# An antibody Fv against a PRC-barrel protein

An arginine sits in a loop of the target, a PRC-barrel domain-containing protein from Bacillaceae. It offers a binder a charged tip, a long hydrocarbon stem and a backbone able to form hydrogen bonds. How should an antibody meet it and its neighbours? Nothing here comes from an assay: every structure and every effect on binding is a model's prediction.

Target: MMISELQMKEIISVETGQRLGHLSDLEVDVERGRILALIVSAKGKMMGLFGKEEEIVIPWETIVTIGEDVILVKNVTKPVVYPEQKVE

Starting Fv: VH: EVQLVQSGAEVKKPGASVKVSCKASGYTFTDYNMHWVRQAPGQGLEWIGYIMTFVGYKTYRRKFQGRVTMTADTSTSTVYMELSSLRSEDTAVYYCARTYAYPPENQGLDYWGQGTLVTVSS VL: DVQVTQSPSSLSASVGDRVTITCRSSQSLLSVFGKNLLSWYLHKPGKAPQLLIYEASNRASGVPDRFSGSGSGTDFTLTISSLQPEDFATYYCQQLLSAPSTFGQGTKVEIK

This is the structural model for those sequences.
Amino acid sequence: MMISELQMKEIISVETGQRLGHLSDLEVDVERGRILALIVSAKGKMMGLFGKEEEIVIPWETIVTIGEDVILVKNVTKPVVYPEQKVE
Amino acid sequence: EVQLVQSGAEVKKPGASVKVSCKASGYTFTDYNMHWVRQAPGQGLEWIGYIMTFVGYKTYRRKFQGRVTMTADTSTSTVYMELSSLRSEDTAVYYCARTYAYPPENQGLDYWGQGTLVTVSS
Amino acid sequence: DVQVTQSPSSLSASVGDRVTITCRSSQSLLSVFGKNLLSWYLHKPGKAPQLLIYEASNRASGVPDRFSGSGSGTDFTLTISSLQPEDFATYYCQQLLSAPSTFGQGTKVEIK
């Protein structure tokens, strides 16, 4: 399946029944070649009116179904940007 | 004007099935999900499940899994709920109610059908 | 599953009284959009339930100003600032954050 095909599908939460919109970005682990999450921009076609855009993060493991026209997801989160320092 | 009009009261014997209809008008049908909620005599409101009218995906409370089927007909703007293997405990008033399907807002169950009394008796 | 619990189960009050009803959720009801997905309904025998409050604090269209909702996270309150004769009914909270959606057990408000 091509990324462009994923972008055409509407992402819908099965928990709230809300139509979240379309894929705007992917979070990837380039070292392992894995998709970590789907990203939907809150300002994009879904709602952006005001101030800074917020993103909705959909962890890959929360996808229930990737159908022909829709992606059904169970949980969504906001990205949390921590200045995490890894001291080992 | 938003309206949800349900089918009439039904009397059933144990083991039978019932199919309740909910016809929507006055709004864009696929912009809203449809919930079903019941109230048995002397009891509170009990959520049964909902159907996403846009795609036909259904989610049911576990206790109804295997006995309930919800369908939507977008050409008639009508949702159906079928409950099978009826028991006396299924005697209740059954309501349809809509929720808006677009974030960021969740407007609750803002419009309700008038209710359908289903009586299950020997 | 997310549970919501109302308190009290019933109360008696006089016309003009201030009434408060609480609803506590087993989990936070705050969505990713910053909304508390908790609704309040009024239900009278023989009638369909009526939405009063959505998103914890927003009054639904046509609902009188004496009804207000407050709270966030897990603790929520419905307040009727001056009880009217038409306000005796059973009140329910409902969480809409997670399926299966759940209602509180109800609070019956009776007029003395």

Numbering runs sequentially along each chain, without an antibody scheme. Binder residues are marked heavy-chain or light-chain, and unmarked residues are the target's. Each mutant is built on and compared with the running best, initially the starting Fv.

## Heavy-chain Pro103 to Asn

This CDR-H3 proline rests against target Gln18, Arg19 and Leu20. Would you expect asparagine to loosen the binder's hold? Yes, the predicted hold loosens. No reliable pose emerges, but losing the proline's rigidity and nonpolar surface is a plausible cause.

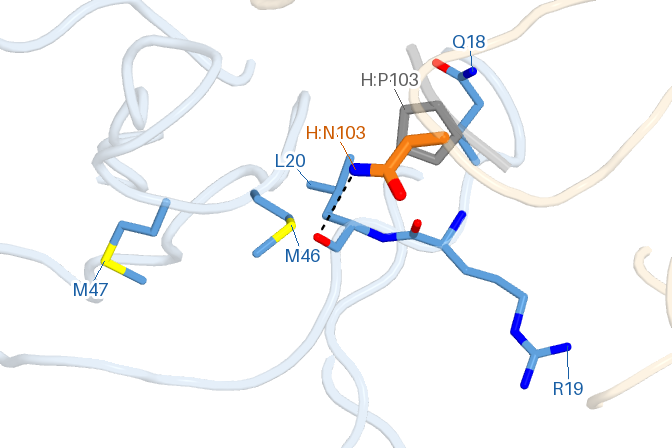
Heavy-chain Pro103 to Asn, with the old side chain gray, the new one orange, and target residues including Gln18, Arg19 and Leu20 blue. In every panel, a dashed line is a polar contact in that particular model; the text counts only contacts that most of the models share.

## Heavy-chain Tyr57 to Arg; light-chain Val32 to Gly and Phe33 to Met

The tyrosine covers Val14 and Leu72, and the phenylalanine meets Leu20, Met46 and Ile56. The valine touches Val76 and Thr77, its backbone hydrogen-bonding to Lys78. How would binding shift with these mutations? It would likely weaken greatly. The model finds no dependable pose, perhaps because both chains give up hydrophobic packing at once.

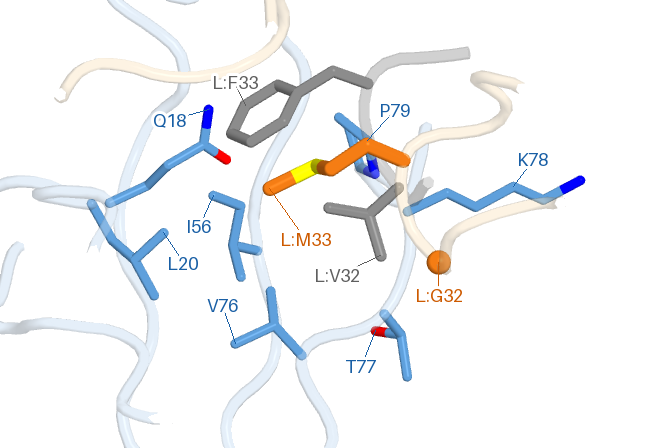
Light-chain Val32 to Gly and Phe33 to Met near target Leu20, Ile56, Val76 and Thr77.

## Heavy-chain Met52 to Leu, Tyr57 to Met and Thr59 to Leu

All three CDR-H2 residues reach Val14, the threonine only faintly; the methionine also covers Ile12, and the tyrosine Leu72. Is this mutant an improvement? No, it is a predicted regression. Heavy-chain Leu52 meets Ile12 and Gly17, heavy-chain Met57 meets Val70 and Leu72, and heavy-chain Leu59 only grazes Val14. Uncovering Val14 may be the cost, along with hydrogen bonds lost to Gly17, Lys78 and Glu15.

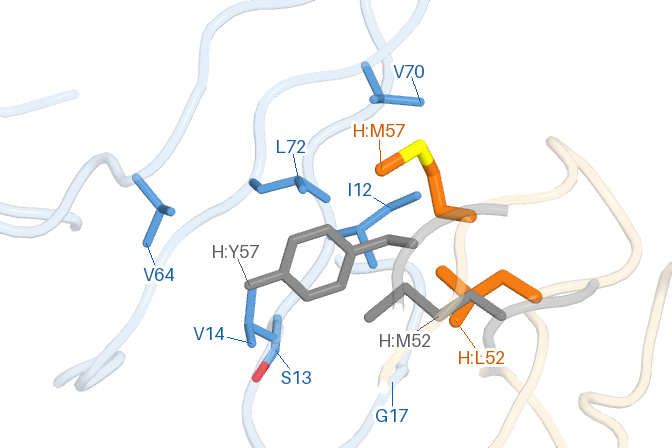
Heavy-chain Met52 to Leu and Tyr57 to Met near target Ile12, Val14, Val70 and Leu72.

## Heavy-chain Tyr50 to Leu, Met52 to Tyr and Ala101 to Ile

The tyrosine hydrogen-bonds to the backbone of Val14 and Gly17, the methionine covers Ile12 and Val14, and the alanine pairs backbones with Arg19. Should these mutations loosen the hold? Yes, the modelled hold loosens sharply. With no trustworthy pose, lost hydrogen bonds and crowding are only guesses.

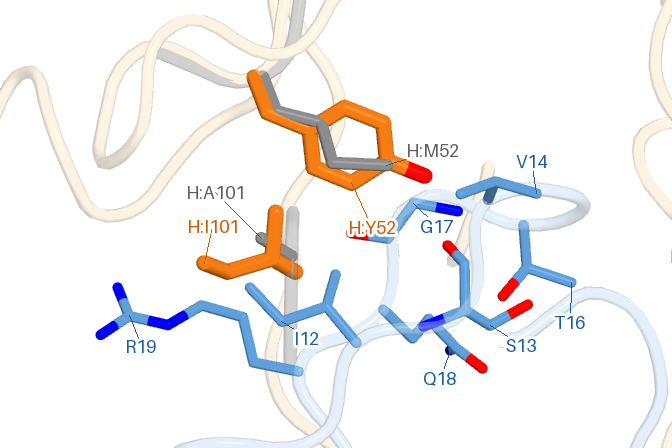
Heavy-chain Met52 to Tyr and Ala101 to Ile, laid onto the earlier design's pose near target Ile12, Val14 and Arg19.

## Heavy-chain Ala101 to His and Tyr102 to Gln; light-chain Leu37 to Trp

The alanine and tyrosine both press on Arg19 and hydrogen-bond to it, while the leucine brushes Thr16. Which way would binding move? It would likely weaken. Histidine keeps the alanine's contacts and tryptophan settles on Thr16 and Gln18, but glutamine hardly reaches Arg19. Losing the tyrosine may outweigh the new packing.

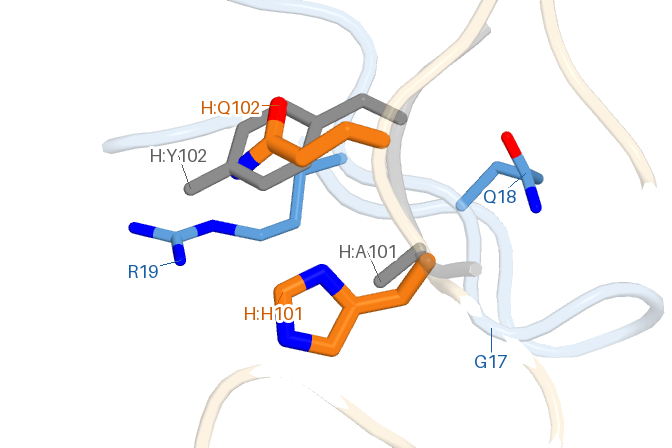
Heavy-chain Ala101 to His and Tyr102 to Gln near target Gly17, Gln18 and Arg19.

## Light-chain Ser98 to Ile

This CDR-L3 serine hydrogen-bonds to Glu15. Does isoleucine improve binding? No, the model predicts a regression. Isoleucine merely skims Glu15, and a hydrogen bond to Lys78 disappears elsewhere. The glutamate probably prefers a hydroxyl neighbour to a hydrocarbon.

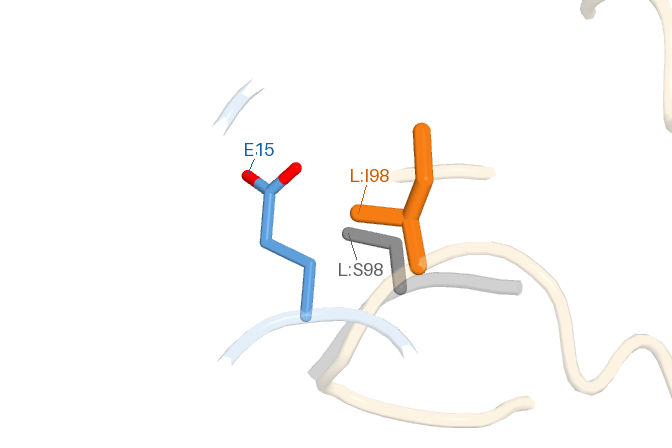
Light-chain Ser98 to Ile beside target Glu15.

## Light-chain Leu96 to His

This CDR-L3 leucine just reaches Thr16. Would you expect histidine to loosen the hold? No, the computed hold is about the same, and the running best stays. Histidine only brushes Glu15 and Thr16, so the position appears peripheral.

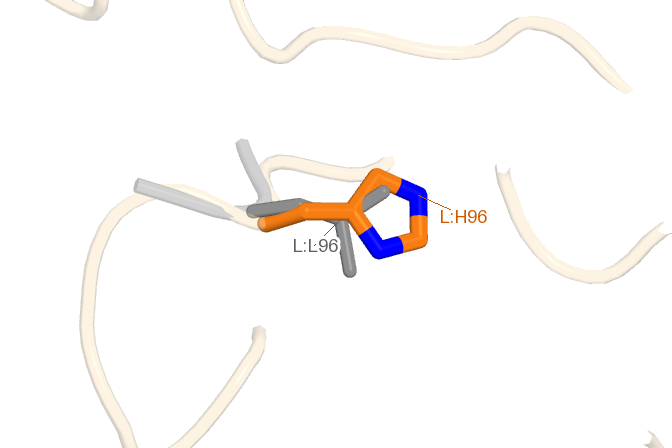
Light-chain Leu96 to His, with no target residue near enough to draw.

## Light-chain Leu97 to Asn

The next leucine lightly touches Glu15 and Thr16. How would binding shift with asparagine here? It would probably strengthen, and this mutant becomes the running best. Asparagine makes the same faint contacts, which leave the gain unexplained.

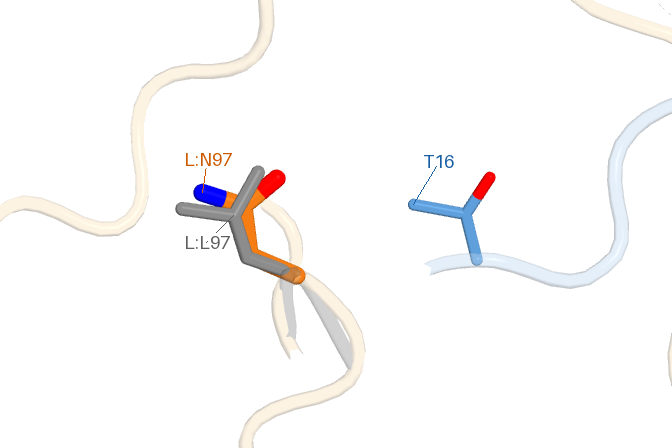
Light-chain Leu97 to Asn beside target Thr16.

## Heavy-chain Phe54 to Tyr and Pro104 to Asp; light-chain Ser31 to Asp

The phenylalanine lies on Ile12 and Arg19, the proline grazes Gln18 and Met46, and the serine has no lasting contact. Is this mutant an improvement? Yes, a predicted improvement, and all three mutations carry forward.

Tyrosine keeps the ring's packing and adds a hydrogen bond to Glu10. Heavy-chain Asp104 meets Leu49, while light-chain Asp31 stays clear. Elsewhere, packing grows at Lys45 and Phe50, though heavy-chain Pro103 leaves Arg19 and Leu20. The added hydroxyl may help, but its share cannot be separated.

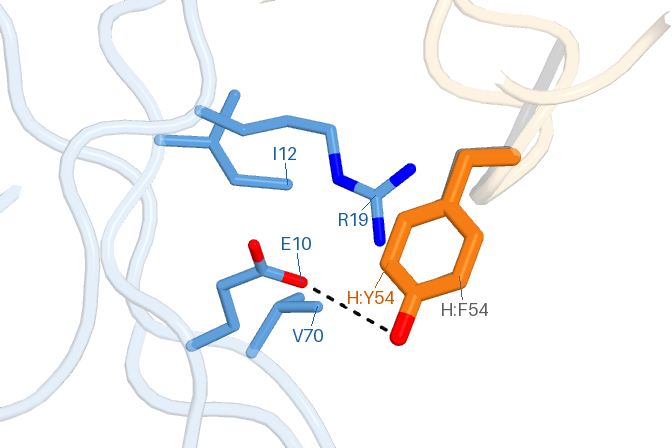
Heavy-chain Phe54 to Tyr among target Glu10, Ile12, Arg19 and Val70.

## Heavy-chain Tyr54 to Leu and Tyr102 to Gly; light-chain Ala99 to Val

Both tyrosines lean on Arg19, the first also engaging Glu10 and Ile12, the second Lys45. The alanine touches Glu15 and bonds to it through its backbone. Would these mutations loosen the hold? Yes, it is predicted to loosen. Leucine loses steady contact, glycine scarcely reaches Arg19, and valine stays on Glu15 without the backbone pairing. A new salt bridge from heavy-chain Asp31 to Arg19 apparently cannot replace the rings.

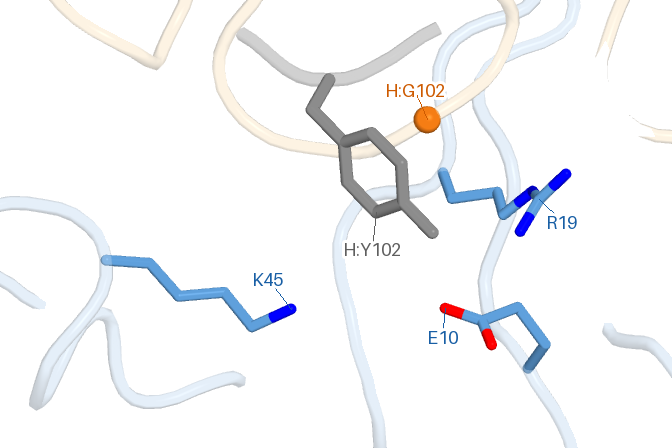
Heavy-chain Tyr102 to Gly near target Glu10, Arg19 and Lys45.

## Heavy-chain Asp31 to Tyr, Tyr57 to Ser and Tyr102 to Asp; light-chain Ser98 to Leu

The aspartate skims Arg19 and Lys45, which heavy-chain Tyr102 engages closely. Heavy-chain Tyr57 covers Val14 and Leu72, and the serine bonds to Glu15. How would binding respond? It would likely weaken a great deal. The new aspartate has no stable contact, and the other replacements make only glancing ones. Losses across separate patches probably add up.

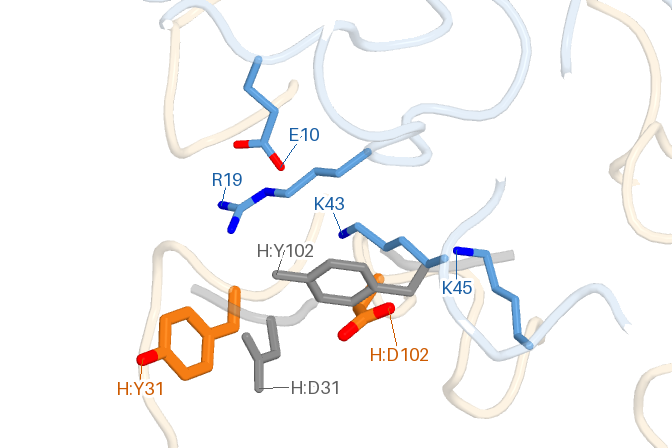
Heavy-chain Asp31 to Tyr and Tyr102 to Asp near target Glu10, Arg19, Lys43 and Lys45.

## Heavy-chain Tyr100 to Asp, Ala101 to Leu and Asn106 to Tyr; light-chain Ala99 to Val

The tyrosine grazes Lys45, and the asparagine has no steady partner. The heavy-chain alanine pairs backbones with Arg19, the light-chain alanine with Glu15. Does this mutant improve binding? Yes, computed binding improves, making it the running best.

Leucine keeps the Arg19 contacts and extends to Ile12, while the new tyrosine lies against Gln18. Aspartate brushes Gly17, and valine stays on Glu15. Heavy-chain Tyr54 trades Arg19 for Val70, and heavy-chain Tyr50 releases Gly17. The larger CDR-H3 side chains plausibly fill spare room, although no single mutation can claim the gain.

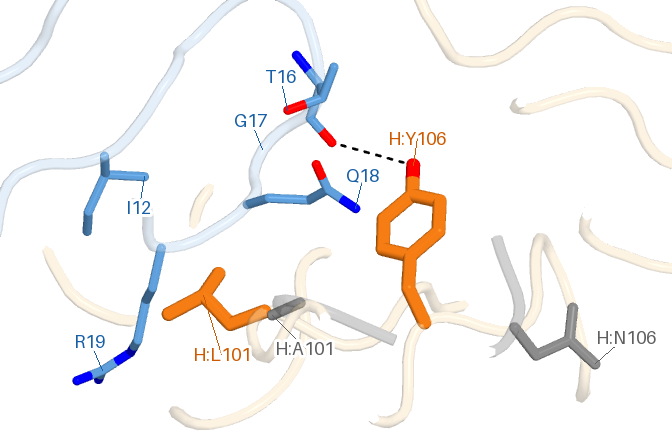
Heavy-chain Ala101 to Leu and Asn106 to Tyr near target Ile12, Gln18 and Arg19.

## Heavy-chain Tyr54 to Lys and Pro103 to Ala; light-chain Ser98 to Asn

The tyrosine now covers Ile12 and Val70, the proline rests on Arg19, and the serine bonds to Glu15. Would you expect a looser hold? Yes, the modelled hold loosens. Lysine finds no regular partner, alanine meets Gln18 instead, and asparagine, though polar, misses the Glu15 bond. The lost ring and lost bond may both contribute.

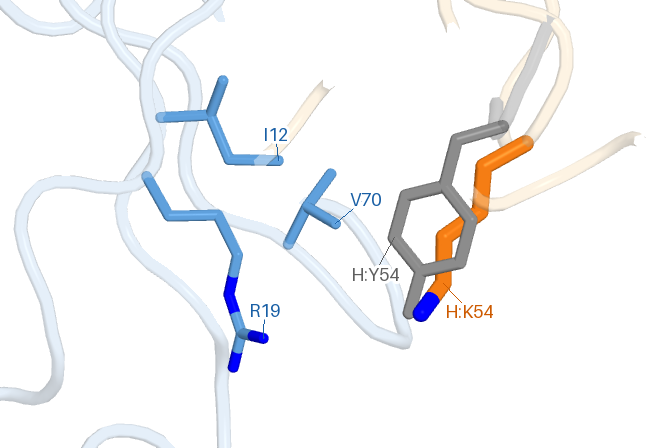
Heavy-chain Tyr54 to Lys near target Ile12, Arg19 and Val70.

## Light-chain Phe33 to Val

This CDR-L1 ring sits on Leu20 and Ile56. How would binding shift with valine? It would likely weaken. Valine makes no persistent contact: it is hydrophobic too, but seemingly too short to reach this patch.

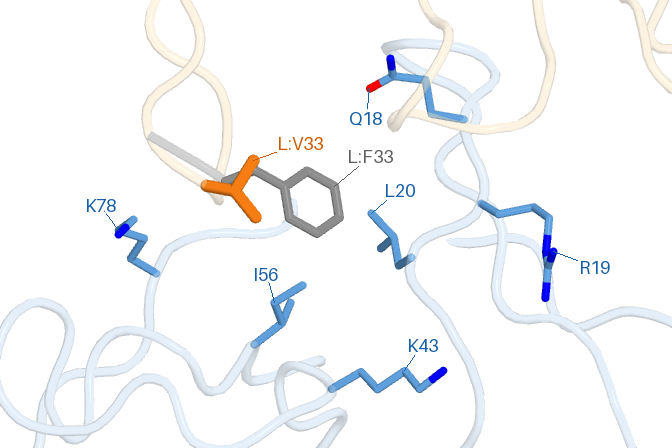
Light-chain Phe33 to Val near target Leu20 and Ile56.

## Heavy-chain Tyr54 to Phe, Tyr57 to Phe, Asp100 to Tyr and Leu101 to Ala

The first tyrosine covers Ile12 and Val70, the second Val14 and Leu72. The aspartate brushes Gly17, and the leucine spans Ile12 and Arg19. Is this mutant an improvement? No, it is a large predicted regression.

Heavy-chain Phe54 swaps Val70 for Arg19, heavy-chain Phe57 packs as before, the new tyrosine has no steady contact, and alanine falls short of Ile12. Hydrogen bonds to Gly17 and Arg19 return elsewhere. Reduced hydrophobic packing may matter, but the contacts hardly explain so large a drop.

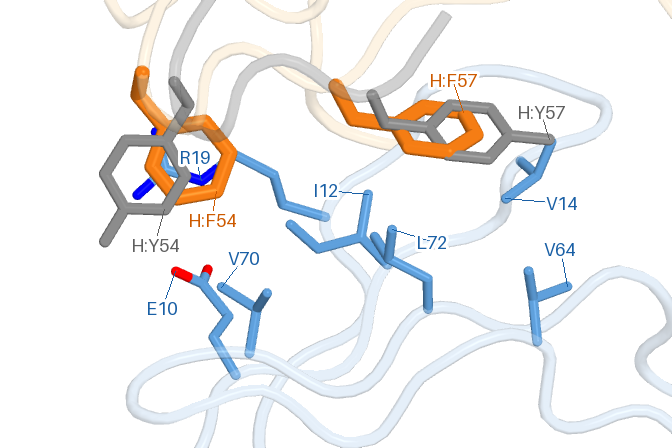
Heavy-chain Tyr54 to Phe and Tyr57 to Phe near target Ile12, Val14, Val70 and Leu72.

## Heavy-chain Tyr54 to Asp, Leu101 to Ala and Tyr106 to Phe; light-chain Val99 to Ala

The first tyrosine and the leucine share Ile12, the second tyrosine lies on Gln18, and the valine meets Glu15. Should the hold loosen? Yes, it loosens in the model. The pose shifts, aspartate forms a salt bridge with Arg19, and both alanines pair backbones with the target. Packing on Ile12 and Gln18 is lost at the mutated positions, which probably outweighs the new charge pair.

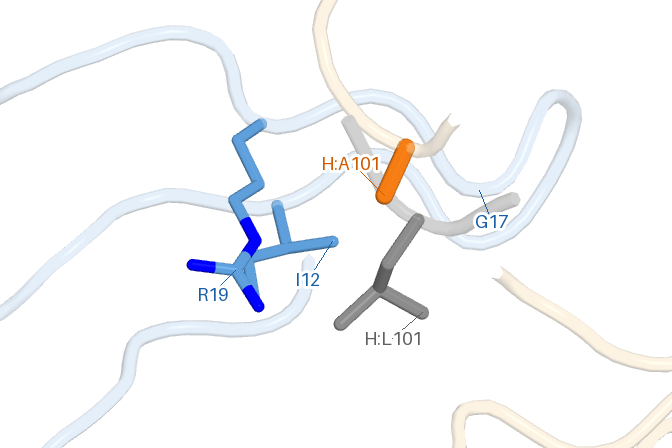
Heavy-chain Leu101 to Ala near target Ile12, Gly17 and Arg19.

## Heavy-chain Asn33 to His and Tyr57 to Leu; light-chain Phe33 to Glu and Leu37 to Asn

The asparagine bonds to the Gly17 backbone. The tyrosine covers Val14 and Leu72, the phenylalanine Leu20 and Ile56, and the leucine Thr16. Where would binding go? It would likely fall steeply. No convincing pose results, though a charge facing hydrophobic Leu20 and Ile56 is one suspect.

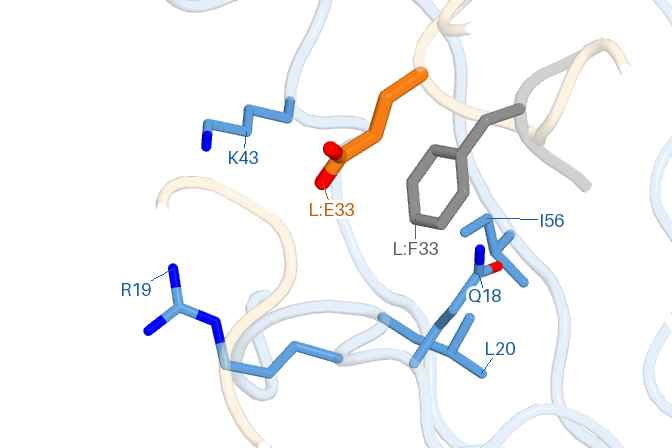
Light-chain Phe33 to Glu near target Leu20, Lys43 and Ile56.

## Heavy-chain Tyr50 to Arg, Tyr57 to Ala and Leu101 to Gly

The first tyrosine bonds to the Val14 backbone, the second covers Val14 and Leu72, and the leucine spans Ile12 and Arg19. Does this mutant improve binding? No, predicted binding is far worse. The pose shifts, and although arginine and glycine preserve the bonds to the target's backbone, glycine offers no packing and alanine only grazes Leu72. Those bonds seem insufficient without hydrophobic bulk around them.

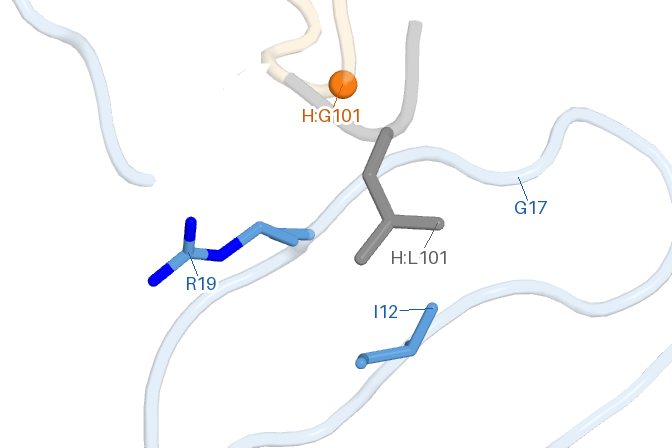
Heavy-chain Leu101 to Gly near target Ile12, Gly17 and Arg19.

## What this target wants

The overall best carries heavy-chain Phe54 to Tyr, Tyr100 to Asp, Ala101 to Leu, Pro104 to Asp and Asn106 to Tyr, with light-chain Ser31 to Asp, Leu97 to Asn and Ala99 to Val. It is predicted to bind far better than the start, with moderate confidence in the modelled interface.

Final Fv: VH: EVQLVQSGAEVKKPGASVKVSCKASGYTFTDYNMHWVRQAPGQGLEWIGYIMTYVGYKTYRRKFQGRVTMTADTSTSTVYMELSSLRSEDTAVYYCARTDLYPDEYQGLDYWGQGTLVTVSS VL: DVQVTQSPSSLSASVGDRVTITCRSSQSLLDVFGKNLLSWYLHKPGKAPQLLIYEASNRASGVPDRFSGSGSGTDFTLTISSLQPEDFATYYCQQLNSVPSTFGQGTKVEIK

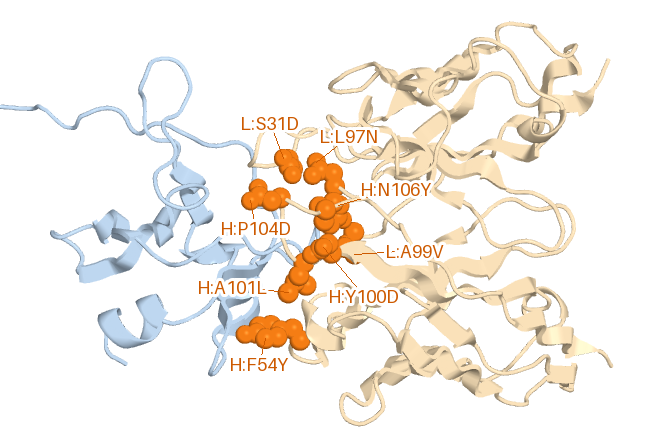
The whole final complex, with the target pale blue, the binder pale orange and side chains that differ from the start as orange spheres.

Around Arg19, the predictions favor packing and backbone pairing. Heavy-chain Leu101 supplies both and reaches Ile12, with heavy-chain Tyr102 and heavy-chain Pro103 alongside. Nearby, heavy-chain Tyr106 covers Gln18 and heavy-chain Asp104 forms a salt bridge with Lys43.

They also favor large nonpolar surfaces on the hydrophobic patches: heavy-chain Met52, Tyr54 and Tyr57 over the target's Ile12, Val14, Val70 and Leu72, and light-chain Phe33 over Leu20 and Ile56. The target's loop takes polar partners, with heavy-chain Asn33 and heavy-chain Tyr50 bonding to its backbone and the light-chain Ser98 hydroxyl to Glu15.

Single mutations support heavy-chain Pro103 and light-chain Phe33, Asn97 and Ser98; the other preferences are inferred from contacts and combined mutations. The predictions disfavor replacing the interface rings with small or charged side chains, removing the hydroxyl beside Glu15, and giving up packing in exchange for a salt bridge to Arg19.